# Side-chain requirements for a nanobody against ClpS

A glutamate near the C-terminus of ClpS, the bacterial ATP-dependent Clp protease adapter protein, places a negative charge on a β-strand in an otherwise mixed surface of strands, helices and loops. A nanobody directed at this site is modified here by successive rounds of substitution. All structures and binding effects are computed predictions, not experimental observations.

Target sequence: MGPESPDSIPPHGPGNGDGDQDLDIGVVVRPRTRTRKPSMYKVLMLNDDYTPMEFVVHVLERFFAKTRDEATSIMLQVHQRGVGICGVFTYEVAESKVTQVMDLARQNQHPLQCTIEKD

Starting nanobody: QGQLVESGGGLVQPGGSLRLSCADAGDISNVIIMAWYRQAPGKERELVARILRNGITNYADFVKGRFTISRDNAKSTLYLQMNSLKPEDTAMYYCARKELVGLILSDTYWGQGTRVTVSA

The two are predicted to dock like this:
Amino acid sequence: MGPESPDSIPPHGPGNGDGDQDLDIGVVVRPRTRTRKPSMYKVLMLNDDYTPMEFVVHVLERFFAKTRDEATSIMLQVHQRGVGICGVFTYEVAESKVTQVMDLARQNQHPLQCTIEKD
Amino acid sequence: QGQLVESGGGLVQPGGSLRLSCADAGDISNVIIMAWYRQAPGKERELVARILRNGITNYADFVKGRFTISRDNAKSTLYLQMNSLKPEDTAMYYCARKELVGLILSDTYWGQGTRVTVSA
């Protein structure tokens, strides 16, 4: 048996320019998305006058994989500058971490606030 | 989002003082960061001072105690008291803010700026 059928590999489309598409699906040539990287988000911790410093250190160790030294440094930045960066993640991971931190804070009667910001 | 309107700029002699104001027409309860930036001709915009919702302030090194950022939540107004002005303080001064939109801290909202000129 000779070689297989013709080498009809469909051509790749051009690179994706991050345009929105799809409402008129039949006419949109969809470029591949391999040139895009996912948007990343910083998780920010905001200072308040009531959340204990040791709770902040614990949160940073537990949810953001910080060493004691790193967590202490970030905790001091939050205290001194009013805001600190806990880590950088994809949107879904950042949202999940903020939710987990704030749920734990409320269970412990702390008003700790976290937010996310596009990196 | 409200519109940011700066005022209080002008011409002043070296050593003089100005008080900049930035009125925000909207409710500032969700505003996390308010700040003053400046841009001299041919230079990049640079932070002068910021104030967080909890009152913590941060100043650029060149301020060296000469400027004070403050806010009046009842009037939805941000201030910059500038003392001991120097010719190098000549710039366009911009008000800026960021607010919570759900879990997300917004992009910076900018005012149109007010000009400060320090010269004899």

Residues are numbered sequentially along each chain, without an antibody numbering scheme. In the starting model, the nanobody's CDR3 loop runs along target strand residues T115 to E117 and reaches the helix bearing Y91 and E95. CDR2 meets target N47 and R81 to V83, while CDR1 touches target L46. Every substitution is made in the binder and judged against the parent sequence, meaning the best design so far.

## Round 1: L105N

Binder L105 lies against target E117 and shares a backbone hydrogen bond with target I116. Asparagine here is predicted to weaken binding greatly. No reliable pose emerges, which suggests that a polar amide cannot replace a hydrocarbon of similar size beside this strand.

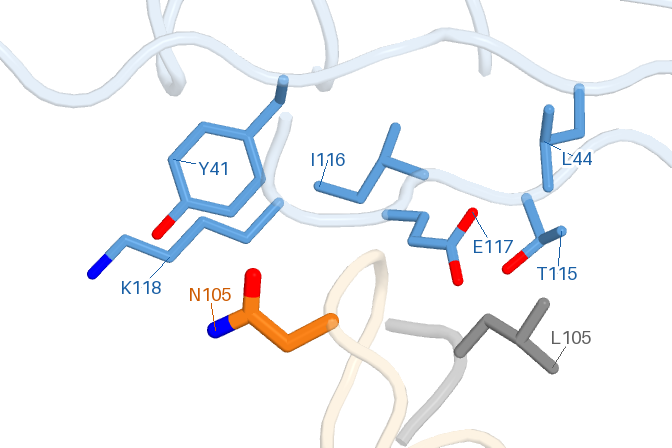
L105N is overlaid on the parent's pose near target T115, I116 and E117, with the old side chain gray, the new one orange and target residues blue. Only one of the repeated predictions is pictured each time, with dashes for its possible hydrogen bonds; the text goes by what most predictions agree on, which may be fewer bonds.

## Round 2: I104Y/S106A

Binder I104 packs against target Y91 and I116, whereas S106 has no steady partner. The double substitution ranks far lower, and the nanobody cannot be placed with confidence. Tyrosine may be too bulky for the space isoleucine fills, although S106A could also contribute.

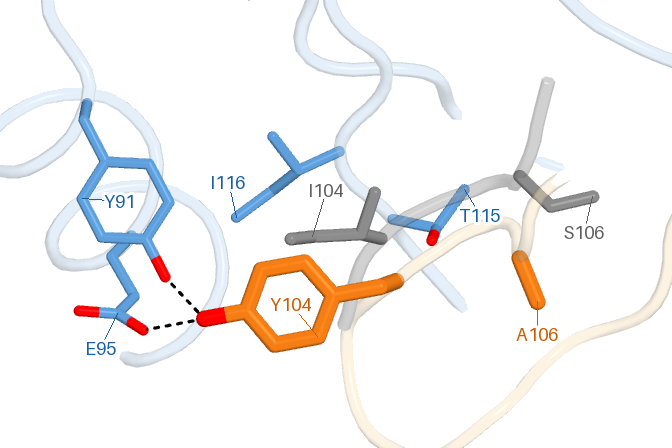
I104Y/S106A is shown with target Y91, E95, T115 and I116.

## Round 3: L52V/I56Y

In CDR2, L52 covers target G82 and V83, and I56 rests on target N47, R81 and G82. The variant is far inferior by the score and has no dependable pose. Shrinking one side chain while enlarging its neighbor may spoil their joint fit over G82.

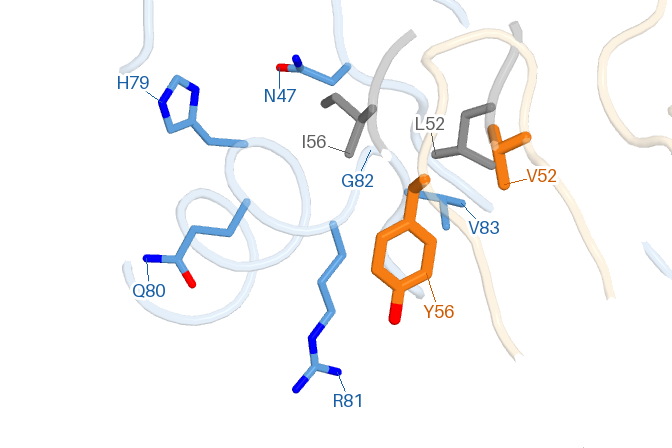
L52V/I56Y appears beside target N47 and H79 to V83.

## Round 4: L52G/I56L

The same binder pair over target G82 now becomes glycine and leucine. This is predicted to impair binding severely, leaving the complex uncertain. Because the target glycine has no side chain, the binder probably must supply the packing bulk, which L52G removes; the effect of I56L cannot be separated.

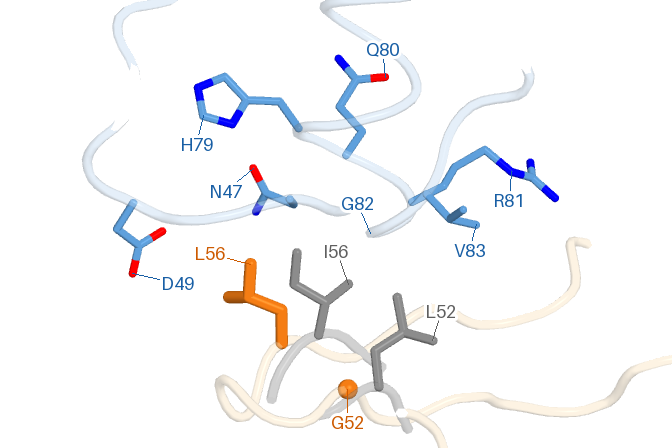
L52G/I56L is drawn with target N47, R81, G82 and V83.

## Round 5: I32Y

I32 in CDR1 makes a nonpolar contact with target L46. With tyrosine in its place, the design ranks far lower. No confident arrangement is found, perhaps because a long, rigid ring cannot settle where the compact isoleucine sits.

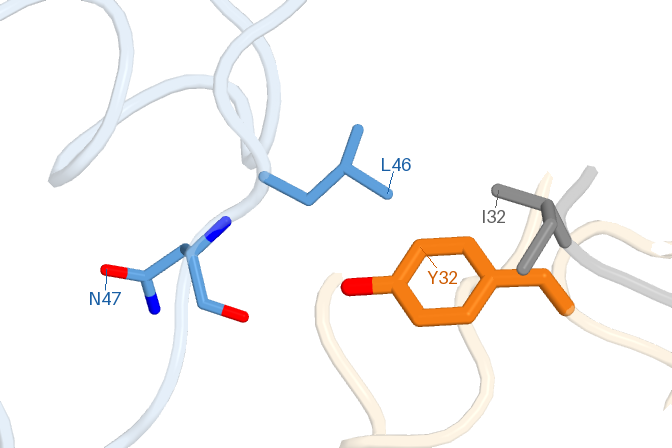
I32Y is shown next to target L46 and N47.

## Round 6: N54S/K98R

Binder N54 hydrogen-bonds to the backbone of target N47, and binder K98 forms a salt bridge with target E117. Together, the substitutions are predicted to strengthen binding, and the variant becomes the parent sequence.

The pose shifts, with S54 only grazing N47 and R98 keeping the salt bridge. Arginine's broad guanidinium group may engage the carboxylate more favorably than lysine's amine, but neither substitution is tested alone.

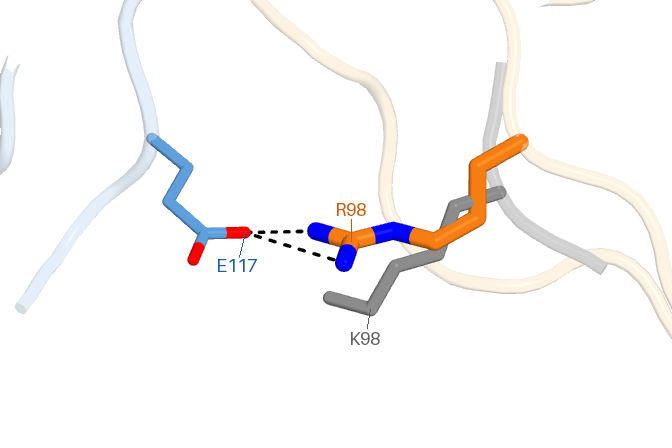
K98R is shown with target E117.

## Round 7: I56R/N58D

Binder I56 sits against target N47, R81 and G82, while N58 lightly brushes R81. The charged replacements rank far lower and yield no trustworthy pose. Aspartate could in principle pair with R81, but arginine at 56 plausibly both sacrifices nonpolar packing and repels that residue.

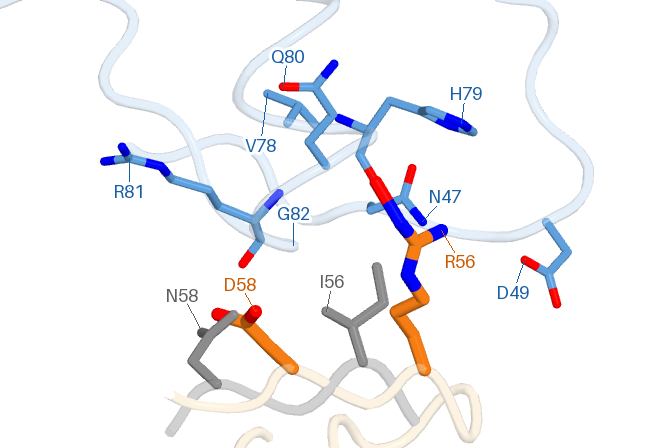
I56R/N58D appears near target N47, D49, R81 and G82.

## Round 8: L52I/T57I

Binder L52 contacts target G82 and V83, and T57 makes no lasting contact. This pair is superior by the score and is carried forward.

I52 touches only G82, and I57 still has no steady partner. Elsewhere, binder S54 gains a hydrogen bond to target N47, and binder L105 gains packing against target T115. The benefit may therefore be indirect, arising from how the loops settle.

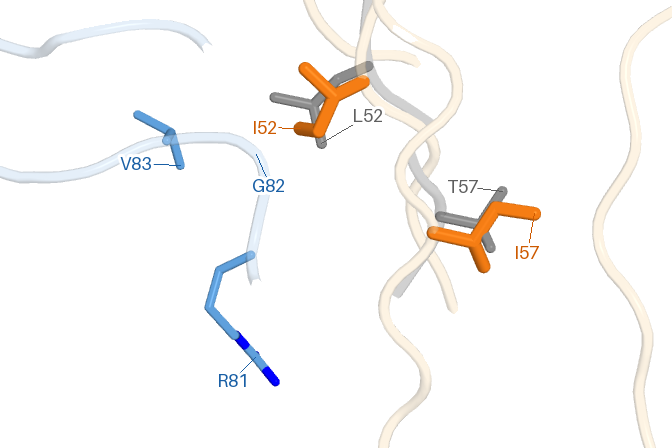
L52I/T57I is drawn with target R81, G82 and V83.

## Round 9: L105V

Binder L105 now packs against target T115 and hydrogen-bonds through its backbone to T115 and I116. Valine is predicted to weaken binding sharply.

V105 touches T115, I116 and E117 and retains the I116 bond, but neither it nor binder L103 keeps the bond to T115. Branching close to the backbone may disturb the alignment of the chains, so hydrophobicity alone seems insufficient here.

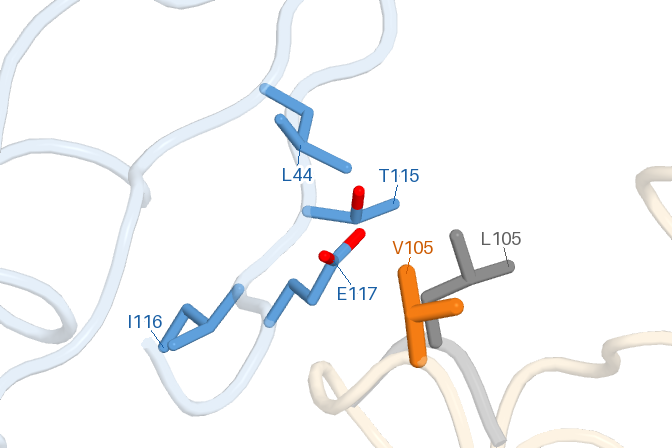
L105V is shown against target L44 and T115 to E117.

## Round 10: S54G/I57T

Binder S54 touches and hydrogen-bonds to target N47, while I57 has no stable contact. Removing the serine side chain and restoring threonine gives a design that ranks lower. G54 no longer engages N47, and binder L105 loses its packing on target T115. Both gains of round 8 thus disappear, which may explain the decline.

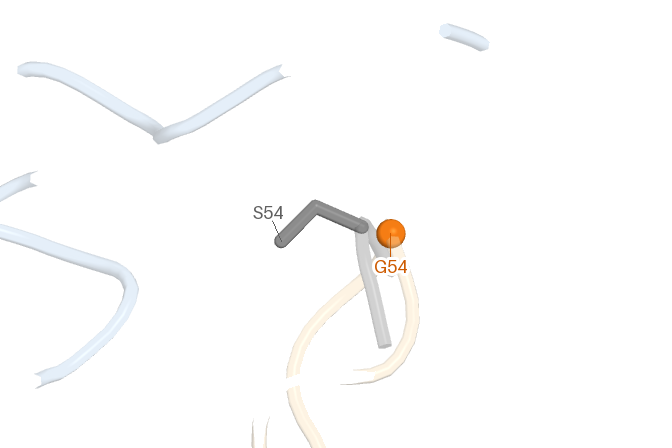
S54G is shown with the old binder laid onto the new pose and no target residue close enough to draw.

## Round 11: R53L

Binder R53 makes only glancing contact with target L46 and Q113. Leucine is nevertheless predicted to impair binding greatly.

L53 has no steady partner, binder S54 loses its hydrogen bond to target N47, and binder I56 leaves target R81. The arginine's own contacts do not explain so large an effect; it may help position CDR2.

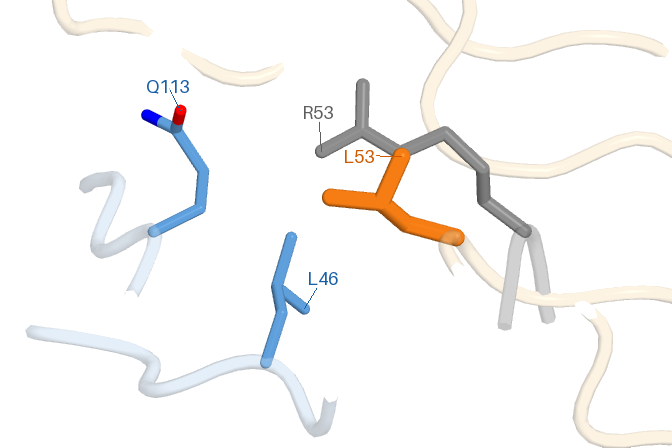
R53L appears beside target L46 and Q113.

## Round 12: I52N/L103M

Binder I52 rests on target G82, while L103 touches target V98 and bonds through its backbone to T115 and I116. The variant is far inferior by the score.

In a shifted pose, N52 hydrogen-bonds to the target N47 backbone, and M103 contacts E95 and V98 but loses the T115 bond. Binder I32 also leaves target L46, and binder S54 loses its N47 bond. The new polar contact apparently fails to compensate.

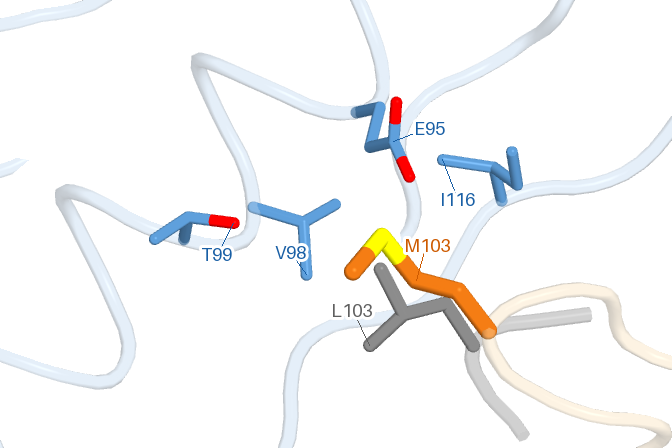
L103M is drawn with target E95, V98, T99 and I116.

## Round 13: I104G

In the parent sequence, I104 leans on target Y91. Glycine ranks far lower. Its backbone hydrogen-bonds to target T115, but the Y91 contact vanishes, and binder L103 and L105 lose their packing on target V98 and T115, respectively. Isoleucine probably both covers the ring and steadies its neighbors.

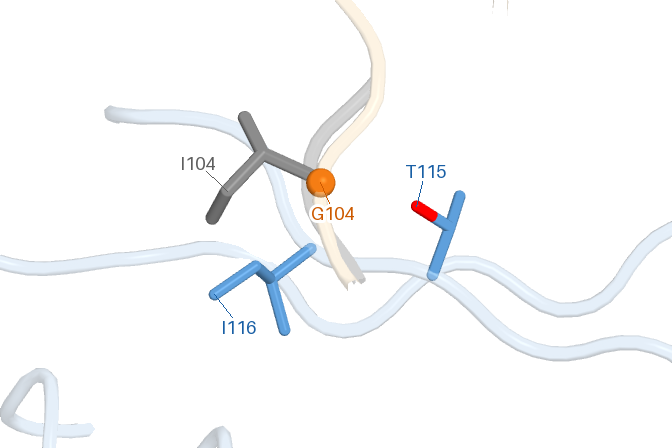
I104G is shown near target T115 and I116, with the old binder laid onto the new pose.

## Round 14: I52F

Binder I52 packs only against target G82. Phenylalanine is predicted to improve binding and enters the parent sequence.

F52 spans both G82 and V83, and a flat ring likely suits the backbone that a glycine leaves exposed. Binder S54 loses its hydrogen bond to target N47, so that bond appears dispensable.

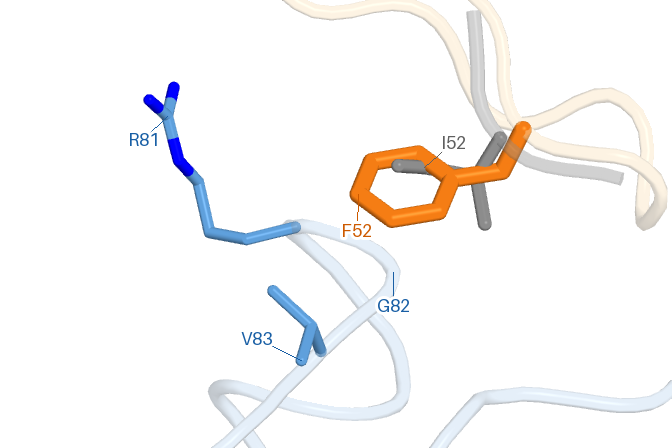
I52F appears with target R81, G82 and V83.

## Round 15: F52Y/R98K

Binder F52 covers target G82 and V83, and R98 pairs with target E117. These two conservative substitutions are predicted to weaken binding greatly.

Y52 adds contact with target R81, and K98 keeps the salt bridge, but the pose shifts. Binder N58 loses its packing on R81, and binder L105 trades packing on target T115 for E117. The added hydroxyl, the shorter cation or both may be responsible.

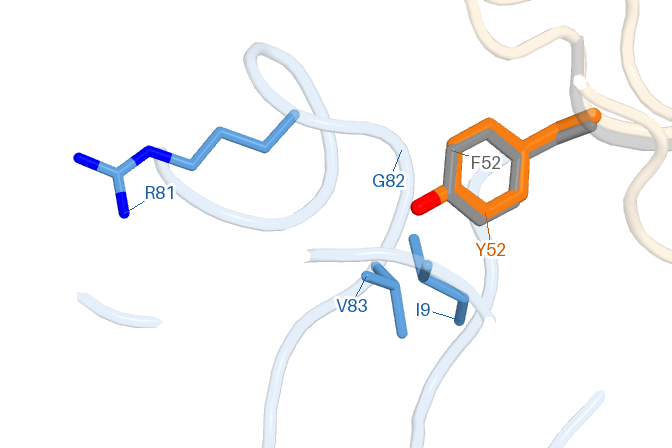
F52Y is shown near target R81 to V83, with the old binder laid onto the new pose.

## Round 16: I56Y/I104L

Binder I56 nestles among target N47, Q80, R81 and G82, while I104 contacts target Y91 and I116. The result ranks far lower.

Y56 hydrogen-bonds to the Q80 backbone but leaves N47, and L104 exchanges Y91 for target Y41. Packing is also lost between binder N58 and R81, and between binder L100 and target Q113 and T115. Isoleucine's shape seems to matter at one or both positions.

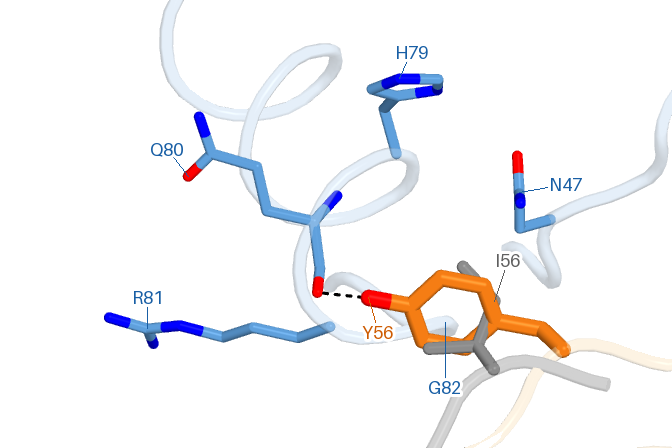
I56Y is drawn with target N47 and H79 to G82.

## Round 17: M34S/F52I

Binder M34 has no persistent target contact, whereas F52 lies across target G82 and V83. This variant is inferior by the score. I52 gives up V83 and binder L100 leaves target Q113, although binder S54 regains its bond to target N47. The result agrees with the preference for phenylalanine in round 14, though M34S may contribute.

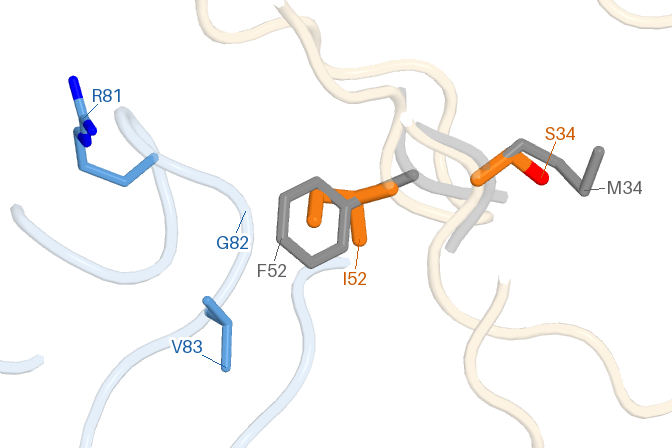
M34S/F52I is shown with target R81, G82 and V83.

## Round 18: R98Y

Binder R98 supplies the salt bridge to target E117. Tyrosine is predicted to impair binding severely, and no convincing pose remains. Since lysine and arginine both form the bridge, loss of positive charge is the likeliest cause.

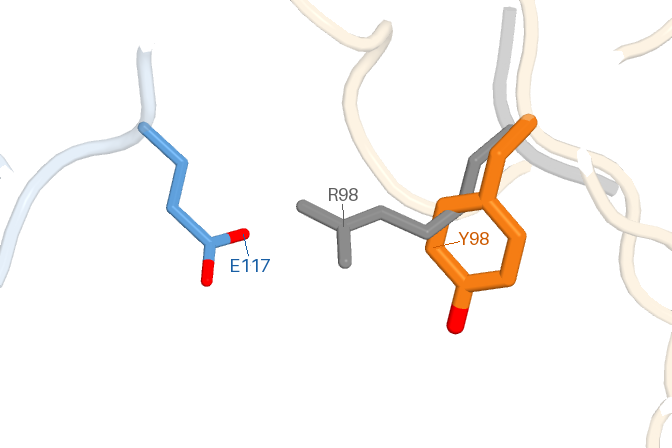
R98Y is overlaid on the parent's pose beside target E117.

## Round 19: L103G

Binder L103 packs against target E95 and V98, with backbone hydrogen bonds to T115 and I116. The glycine variant ranks far lower, and its placement is uncertain. Glycine could still form those bonds, so the leucine side chain probably helps hold the backbone in position by resting on the helix.

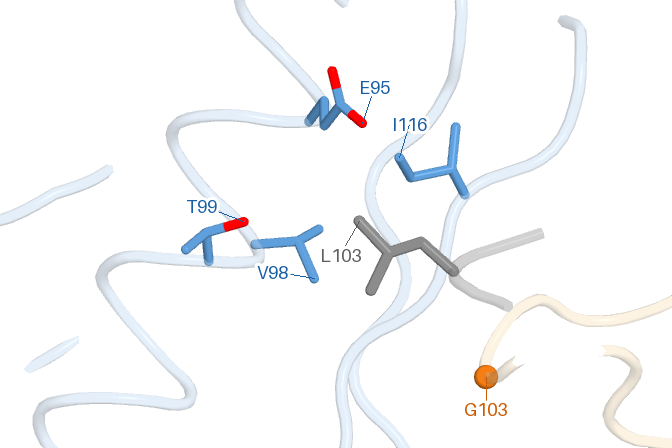
L103G is overlaid on the parent's pose near target E95, V98, T99 and I116.

## The final design: L52F/N54S/T57I/K98R

The best design is that of round 14, which ranks far higher than the starting nanobody and has a confidently predicted interface.

Final sequence: QGQLVESGGGLVQPGGSLRLSCADAGDISNVIIMAWYRQAPGKERELVARIFRSGIINYADFVKGRFTISRDNAKSTLYLQMNSLKPEDTAMYYCARRELVGLILSDTYWGQGTRVTVSA

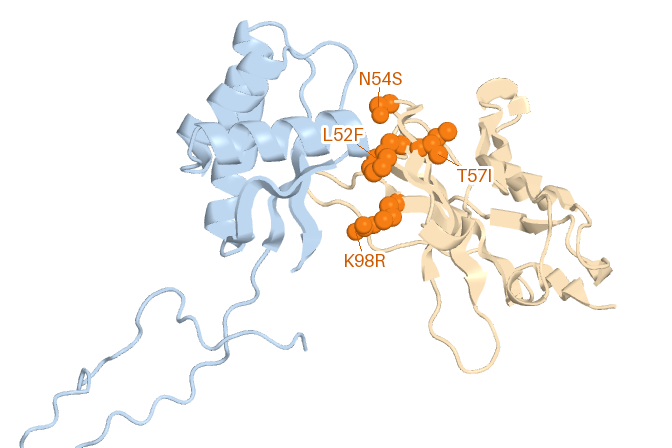
The final complex shows the target in pale blue and the binder in pale orange, with side chains that differ from the start as orange spheres.

## What ClpS asks of a binder

The predictions favor a hydrophobic CDR3 segment whose backbone pairs with target T115 and I116. Leucine at binder 103 reaches target E95 and V98, isoleucine at 104 meets Y91 and I116, and leucine at 105 covers T115. A positive side chain at binder 98 complements target E117, with arginine present in the best design.

Across the rest of the site, the models favor phenylalanine at binder 52 over target G82 and V83, and isoleucine at 32 against target L46. Isoleucine at 56 links target N47 to Q80, R81 and G82, although its replacements are tested only in pairs. Binder R53 is worth retaining despite its sparse contacts, while the separate value of S54 and I57 remains unresolved.

The predictions disfavor glycine at binder 103 or 104, asparagine or valine at 105, and tyrosine at 32 or 98. Variants with a polar group at 52, or tyrosine or arginine at 56, also rank poorly, though each carries a second substitution. Overall, a new hydrogen bond does not appear to repay the loss of well-fitted nonpolar packing on this surface.